# Reading a minibinder's interface with Endonuclease V

The starting design is a 65-residue minibinder that sets two helices against its target, Endonuclease V.

Target sequence: MTRINVVAPTELSRQHLVAEYRELPRIFNLVRKAIERGERPDLLAIPEYTLGRGHVRFFYPRLLYLADRQAALVAEMQARGYAPFYTEHPTITHADIPREWWSDWLPDEHAYAINRARIAERS

Starting design: GLSRERRKEIAVHEVKRAFYDVFFEVAERIMRALGGDRRRARRVIRAFHRWMIREMNRVFAAIRQ

Backbone model:
């Protein structure tokens, strides 16, 4: 199950950090499949970060957020000495995905609060 | 009221968005111009992205001072 955090990677346990690093890139392939089905990007389909239904689909049109998130996860893993294998920025790796899917997103205090609570629950 | 730190975070976010708008435009043009040589196109895009990240981080540092 793919879970995308919003807290700084420094706040994540080793297990949570490595898991997110591995799982996040799956979303780029899910977007490719959505494009094959004829879907278009829609920021209003899932308008808010949620931990339940719509968690992954919230990110489909926000690929710039995911790309920078992945780079931040890699940087933190490198700082910890984990030597992640895949380190290229996803905007380069997934340049084939049309421009309109690459919106950014700035998390608000609500997103941080629910993410931190979920992390504390799962620790 | 927005805090000073939150205002800086928003400014960083907006600058990042502006830089990436340019990146995607440049990448599209490189792909169009060099698309028959995909390895070369990706190499050029990567070089531009590396340069862009360095410049963007300099602007971020200035915002945060």
């Amino acid at each position: 199950m793919t879970r995308i955090n919003v807290v700084a990677p420094t706040e994540l346990s080793r297990q949570h950090l490595v898991a997110e690093y591995r799982e996040l890139p799956r979303i780029f392939n899910l977007v490719r499949k959505a494009i094959e089905r004829g879907e278009r990007p829609d920021l209003l389909a899932i308008p808010e970060y949620t931990l339940g239904r719509g968690h992954v689909r919230f990110f489909y049109p926000r690929l710039l957020y995911l790309a920078d998130r992945q780079a931040a996860l890699v940087a933190e893993m490198q700082a910890r000495g984990y030597a992640p294998f895949y380190t290229e920025h996803p905007t380069i790796t997934h340049a084939d995905i049309p421009r309109e899917w690459w919106s950014d997103w700035l998390p608000d205090e609500h997103a941080y609060a629910i993410n931190r609570a979920r992390i504390a629950e799962r620790s | 009221g927005l805090s000073r730190e939150r205002r800086k975070e928003i400014a960083v976010h907006e600058v990042k968005r502006a830089f990436y708008d340019v990146f995607f435009e440049v990448a599209e043009r490189i792909m169009r111009a060099l698309g028959g040589d995909r390895r070369r196109a990706r190499r050029v895009i990567r070089a531009f992205h590396r340069w862009m990240i360095r410049e963007m981080n300099r602007v971020f540092a200035a915002i945060r001072q």

The first helix runs from the target's Asp104–Pro107 loop past Asp68 and Leu64 to Thr91 and Arg99. The second lies beside target Glu88, His89 and Ile92. All structures and binding effects here are computed, not measured, and may be mistaken.

Each design mutates the incumbent, the best binder so far, and is compared with it. Mutated residues always belong to the binder.

## Around target Glu88 and Thr91

Q: Binder Arg42 forms a salt bridge with target Glu88, while His49 touches target His89 and Ile92 and hydrogen-bonds to Thr91. Is arginine 42 to histidine, with histidine 49 to asparagine, a gain or a loss for binding?

A: A predicted loss. His42 has no steady partner, and Asn49 keeps Thr91 and Ile92 but gives up His89. Binder Arg50 and Ile53 pick up the abandoned partners, apparently without compensating. Either mutation could be responsible.

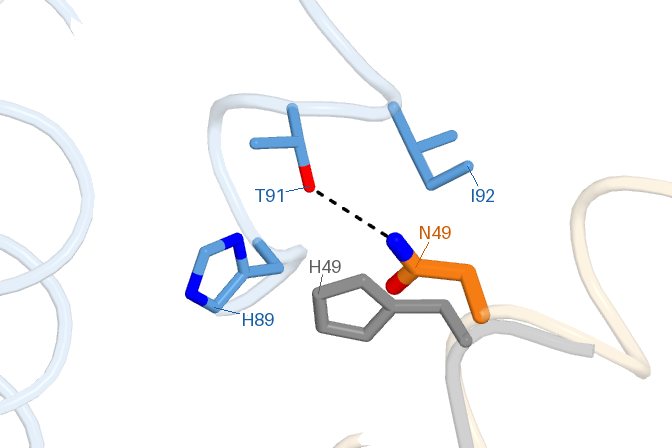
Histidine 49 to asparagine beside target His89, Thr91 and Ile92, with the old side chain gray, the new one orange and the target's residues blue. Here and below, any dashes link polar atoms that lie close in one sampled model; only those that persist from model to model count as bonds in the text.

Q: Binder Phe23 rests against target Thr91. Does phenylalanine 23 to asparagine disrupt association?

A: Yes, in the prediction. Asn23 makes no lasting contact, probably because a small polar group cannot cover the threonine as a ring does.

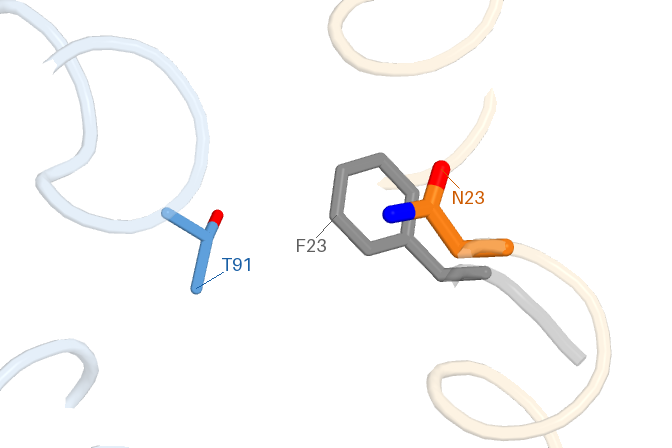
Phenylalanine 23 to asparagine beside target Thr91.

## Along the first helix

Q: Binder His13 hydrogen-bonds to target Asp104 and lies against it, Trp105 and Leu106. Is histidine 13 to glutamine affinity-enhancing, affinity-reducing or neutral?

A: Neutral, as modelled, so the incumbent stays. Gln13 loses the packing but keeps the hydrogen bond, suggesting that the ring is dispensable.

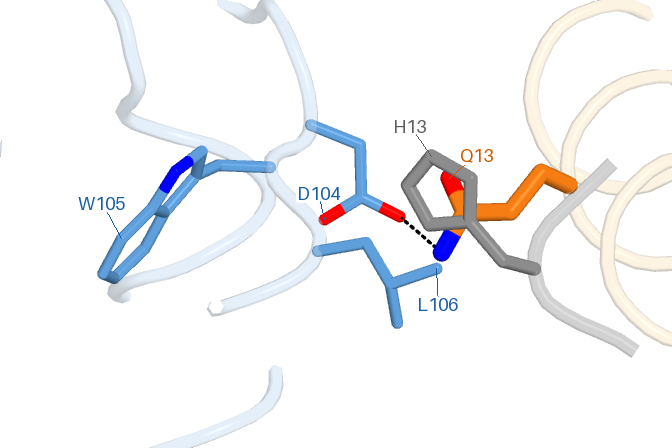
Histidine 13 to glutamine beside target Asp104, Trp105 and Leu106.

Q: Binder Asp21 makes a backbone hydrogen bond to target Arg99. If the incumbent acquires aspartate 21 to tyrosine, which way does binding move?

A: Probably nowhere; the prediction stays flat and the mutation is not kept. The bond persists, as suits an interaction made through the backbone.

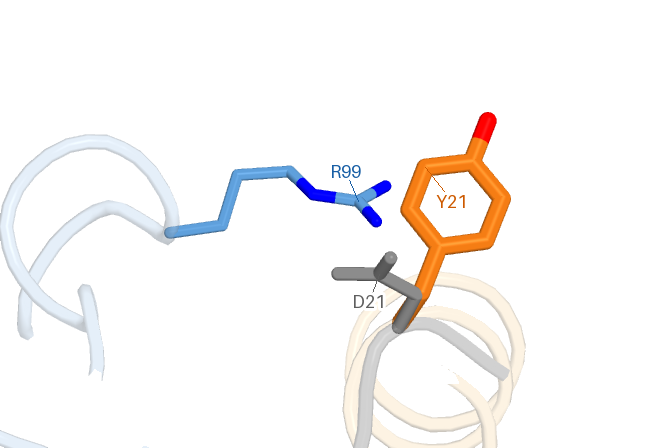
Aspartate 21 to tyrosine beside target Arg99.

Q: Binder Phe24 nestles against target Thr91 and Trp102. Is phenylalanine 24 to asparagine harmful or helpful?

A: Very harmful, by the computation. Asn24 touches only target Arg99, and binder Tyr20 and Asp21 lose their hydrogen bonds. The large ring likely anchors this whole stretch.

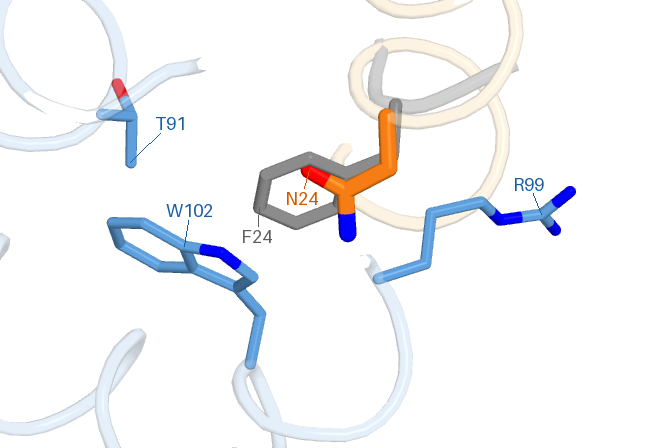
Phenylalanine 24 to asparagine beside target Thr91, Arg99 and Trp102.

## The edges and the middle of the site

Q: Binder Ile10 touches target Leu106, and Arg42 pairs with target Glu88. Would you call isoleucine 10 to alanine, with arginine 42 to histidine, a gain or a loss?

A: Seemingly a loss of predicted binding. Ala10 no longer reaches Leu106, His42 only grazes target Ile92 and Thr93, and binder Arg6 releases the target loop. Both designs with His42 fare worse, but neither isolates it.

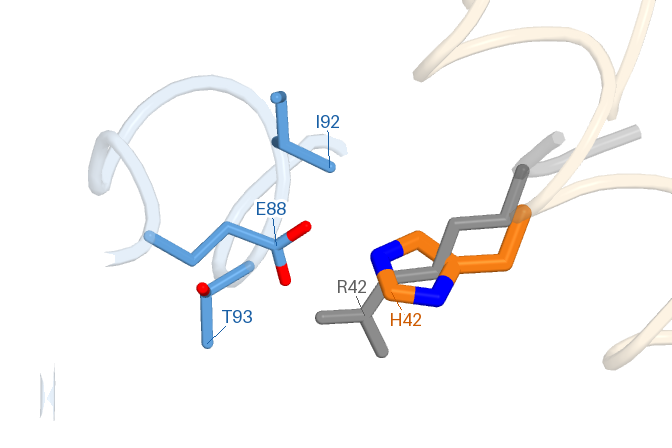
Arginine 42 to histidine beside target Glu88, Ile92 and Thr93.

Q: Binder Tyr20 leans on target Leu64 and hydrogen-bonds to His89. Does tyrosine 20 to serine disrupt association?

A: Yes, predicted association suffers severely. The binder no longer settles into a trustworthy position, so new contacts cannot be read. Serine keeps a hydroxyl but presumably lacks the necessary bulk and reach.

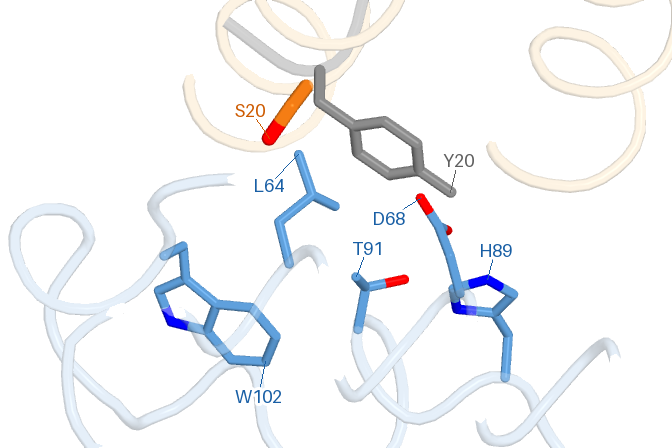
Tyrosine 20 to serine amid target Leu64, Asp68, His89, Thr91 and Trp102.

## The second helix

Q: Binder Glu55 has no steady contact with the target. How would you classify glutamate 55 to arginine: enhancing, reducing or neutral?

A: Affinity-enhancing in the model, and this design becomes the incumbent. Arg55 has no steady partner either, so contacts do not explain the gain. Added positive charge may suit the site's many acidic residues.

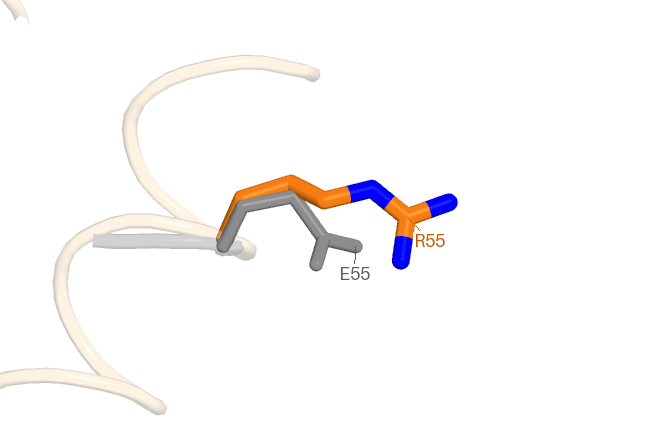
Glutamate 55 to arginine, with no target residue close enough to draw.

Q: Binder Arg46 bridges to target Glu88 and touches Ile92, while His49 meets target His89, Thr91 and Ile92. Given arginine 46 to proline and histidine 49 to tyrosine, where does binding go?

A: Sharply downward, the model says, with no dependable placement of the binder. Proline removes a salt bridge and tends to break helices, while tyrosine may crowd its neighbours. Their effects cannot be separated.

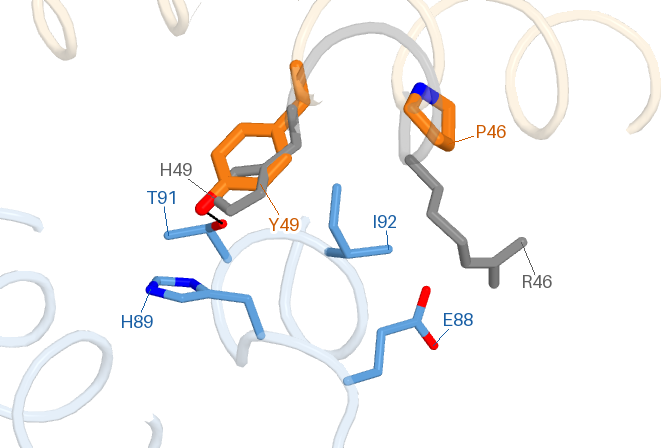
Arginine 46 to proline and histidine 49 to tyrosine beside target Glu88, His89, Thr91 and Ile92.

## Near target Asp68 and Leu106

Q: Binder Lys16 forms salt bridges with target Asp68 and Asp104. Is lysine 16 to glutamine harmful or helpful?

A: Predicted to be very harmful. Gln16 still hydrogen-bonds to both aspartates, which suggests that this spot needs the positive charge itself.

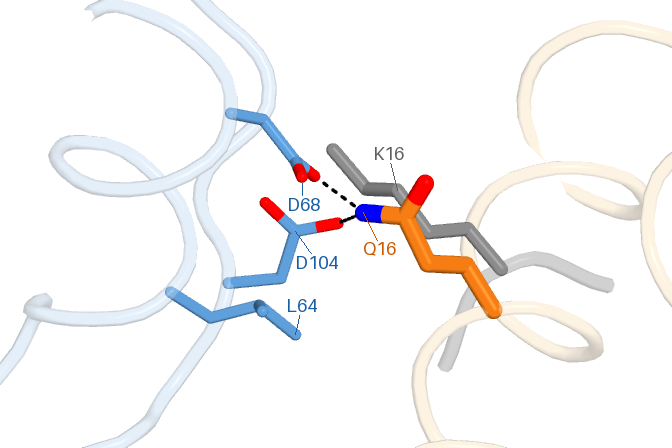
Lysine 16 to glutamine beside target Leu64, Asp68 and Asp104.

Q: Binder Glu9 now only brushes target Leu106, and Met56 has no regular partner. In your view, is glutamate 9 to glutamine, with methionine 56 to arginine, a gain or a loss?

A: A computed gain, and both mutations join Arg55 in the incumbent. Gln9 still just brushes Leu106, while Arg56 forms a salt bridge with target Asp68. Both make the binder more positive, so either could contribute.

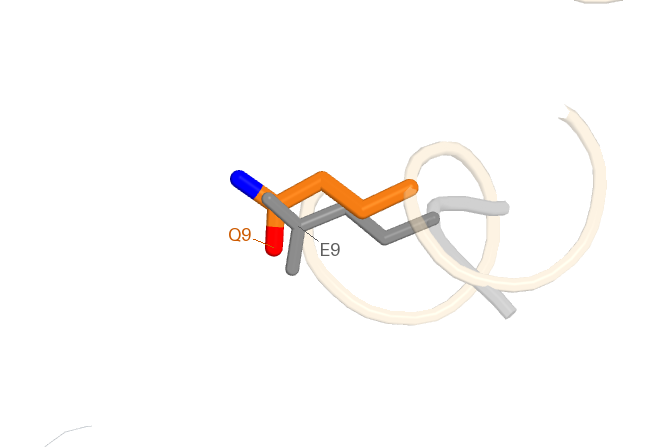
Glutamate 9 to glutamine, with no target residue near enough to show.

## From target Thr91 to Asp96

Q: Binder Phe23 still sits against target Thr91. Does phenylalanine 23 to tyrosine disrupt association?

A: Yes, modelled association weakens. Tyr23 keeps the contact and adds a hydrogen bond to Thr91's backbone, but binder Met31 loses target Ala95 and binder Ile45 loses target Ile92. Accommodating the hydroxyl may shift the surrounding fit.

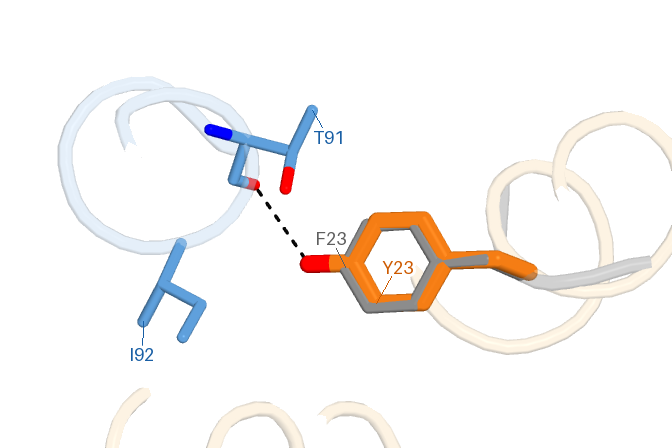
Phenylalanine 23 to tyrosine beside target Thr91 and Ile92.

Q: Binder Met31 lies against target Ala95 and Asp96. Is methionine 31 to leucine enhancing, reducing or neutral?

A: Predicted affinity is enhanced, and Leu31 enters the incumbent. Its partners are unchanged, so contacts offer no explanation. Perhaps the less flexible leucine pays less to hold still.

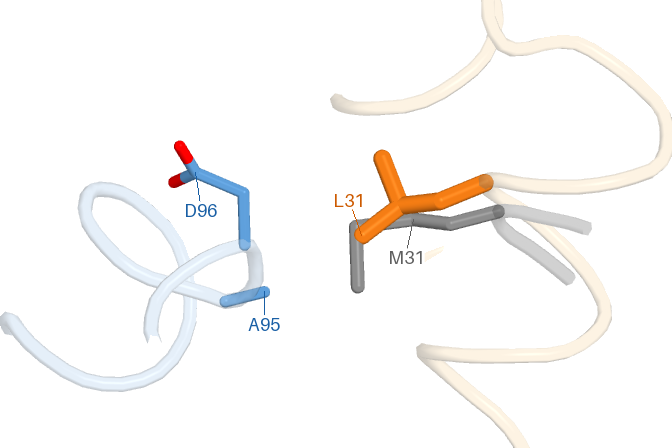
Methionine 31 to leucine beside target Ala95 and Asp96.

## Around target Asp104 and Arg99

Q: Binder His13 retains its hydrogen bond and packing at target Asp104–Leu106, while Phe60 makes no steady contact. Suppose the incumbent takes histidine 13 to glutamine and phenylalanine 60 to tyrosine: which way does binding move?

A: It is expected to stay level, and neither mutation is kept. Gln13 touches Asp104 without the hydrogen bond, Tyr60 finds no partner, and binder Gln9 settles against Leu106. Even that hydrogen bond seems optional.

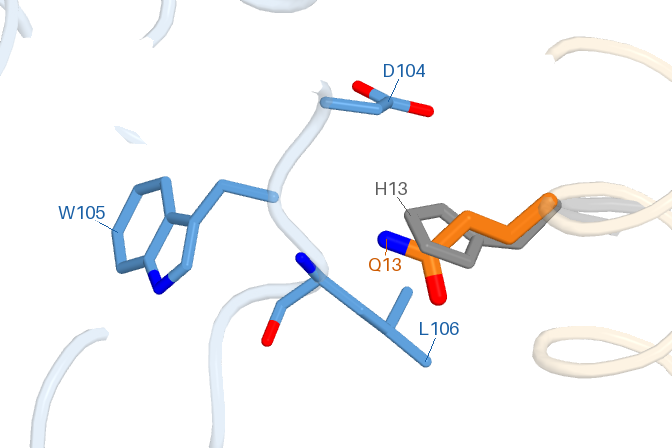
Histidine 13 to glutamine near target Asp104, Trp105 and Leu106.

Q: Binder Glu28 pairs with target Arg99 in the starting design but has no steady partner in the incumbent. Is glutamate 28 to lysine harmful or helpful?

A: Neither, in the prediction, so Glu28 stays. Lys28 is also unpartnered. Extra positive charge apparently does not help everywhere.

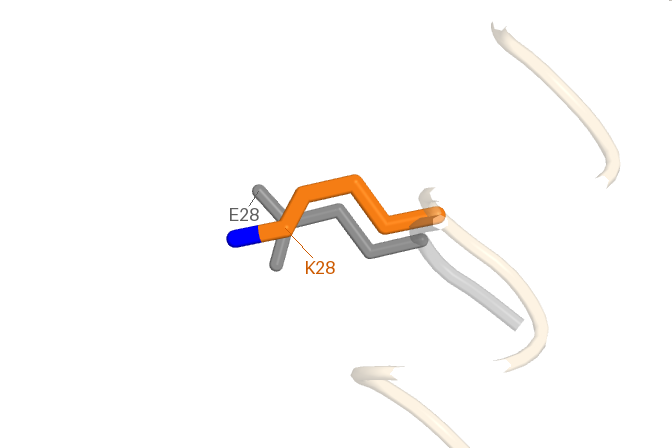
Glutamate 28 to lysine, with no target residue within drawing range.

Q: Binder Phe24 now contacts target Thr91, Arg99 and Trp102. Is phenylalanine 24 to methionine a gain or a loss?

A: A large predicted loss. Met24 keeps Arg99 and Trp102 but trades Thr91 for Ala95, and binder Arg42 loses target Ile92. With asparagine also faring badly, the flat ring probably matters beyond being nonpolar.

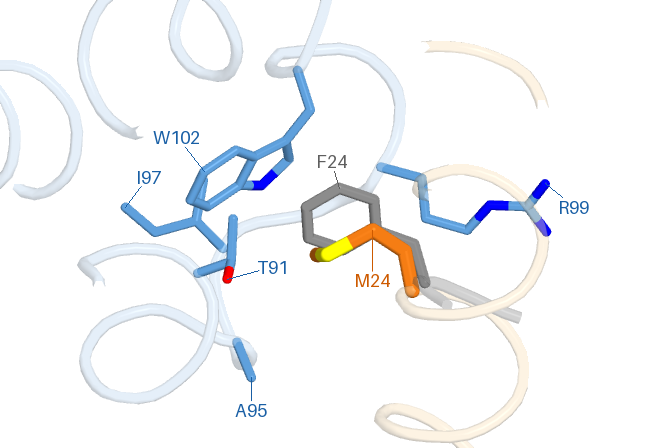
Phenylalanine 24 to methionine amid target Thr91, Ala95, Ile97, Arg99 and Trp102.

Q: Binder His13 donates a hydrogen bond to target Asp104 and touches Trp105 and Leu106. Does histidine 13 to aspartate disrupt association?

A: Yes, according to the model. Asp13 puts negative charge beside Asp104, and binder Arg6 loses target Leu106 and Pro107. Since glutamine is tolerated, repulsion is the likely cause.

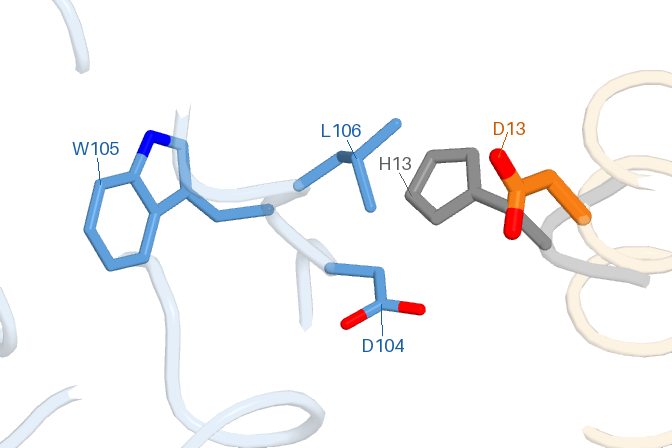
Histidine 13 to aspartate beside target Asp104, Trp105 and Leu106.

## What this target wants

The best design overall carries Gln9, Leu31, Arg55 and Arg56. Its predicted binding is far better than the starting design's, with a confidently modelled interface, although Arg56's salt bridge is not among its steady contacts.

Final design: GLSRERRKQIAVHEVKRAFYDVFFEVAERILRALGGDRRRARRVIRAFHRWMIRRRNRVFAAIRQ

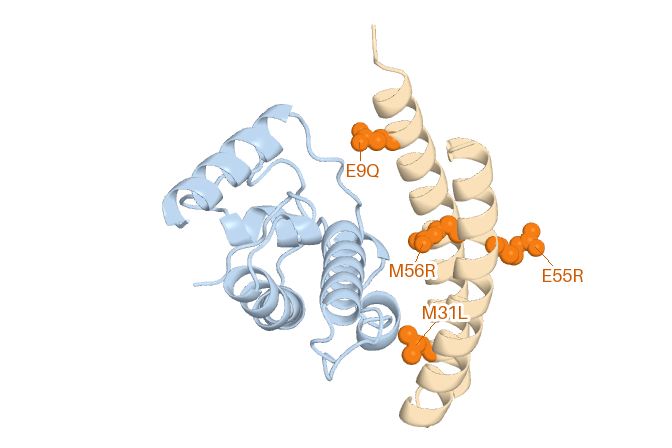
The final complex, with the target pale blue, the binder pale orange and side chains that differ from the start as orange spheres.

The predictions favor three anchors on the binder: positive Lys16 between target Asp68 and Asp104, bulky Tyr20 against target Leu64 and Thr91, and aromatic Phe24 against target Thr91, Arg99 and Trp102. Around these, they prefer phenylalanine at 23, leucine at 31 and arginine at 55. Gln9 with Arg56, and keeping Ile10, Arg42, Arg46 and His49, are supported only by paired mutations.

Binder positions 21 and 28 tolerate the changes tried, and 13 accepts histidine or glutamine. The predictions argue against negative charge beside target Asp104, neutralizing position 16, replacing the rings at 20, 23 or 24, adding a hydroxyl at 23 and, probably, putting proline in the second helix.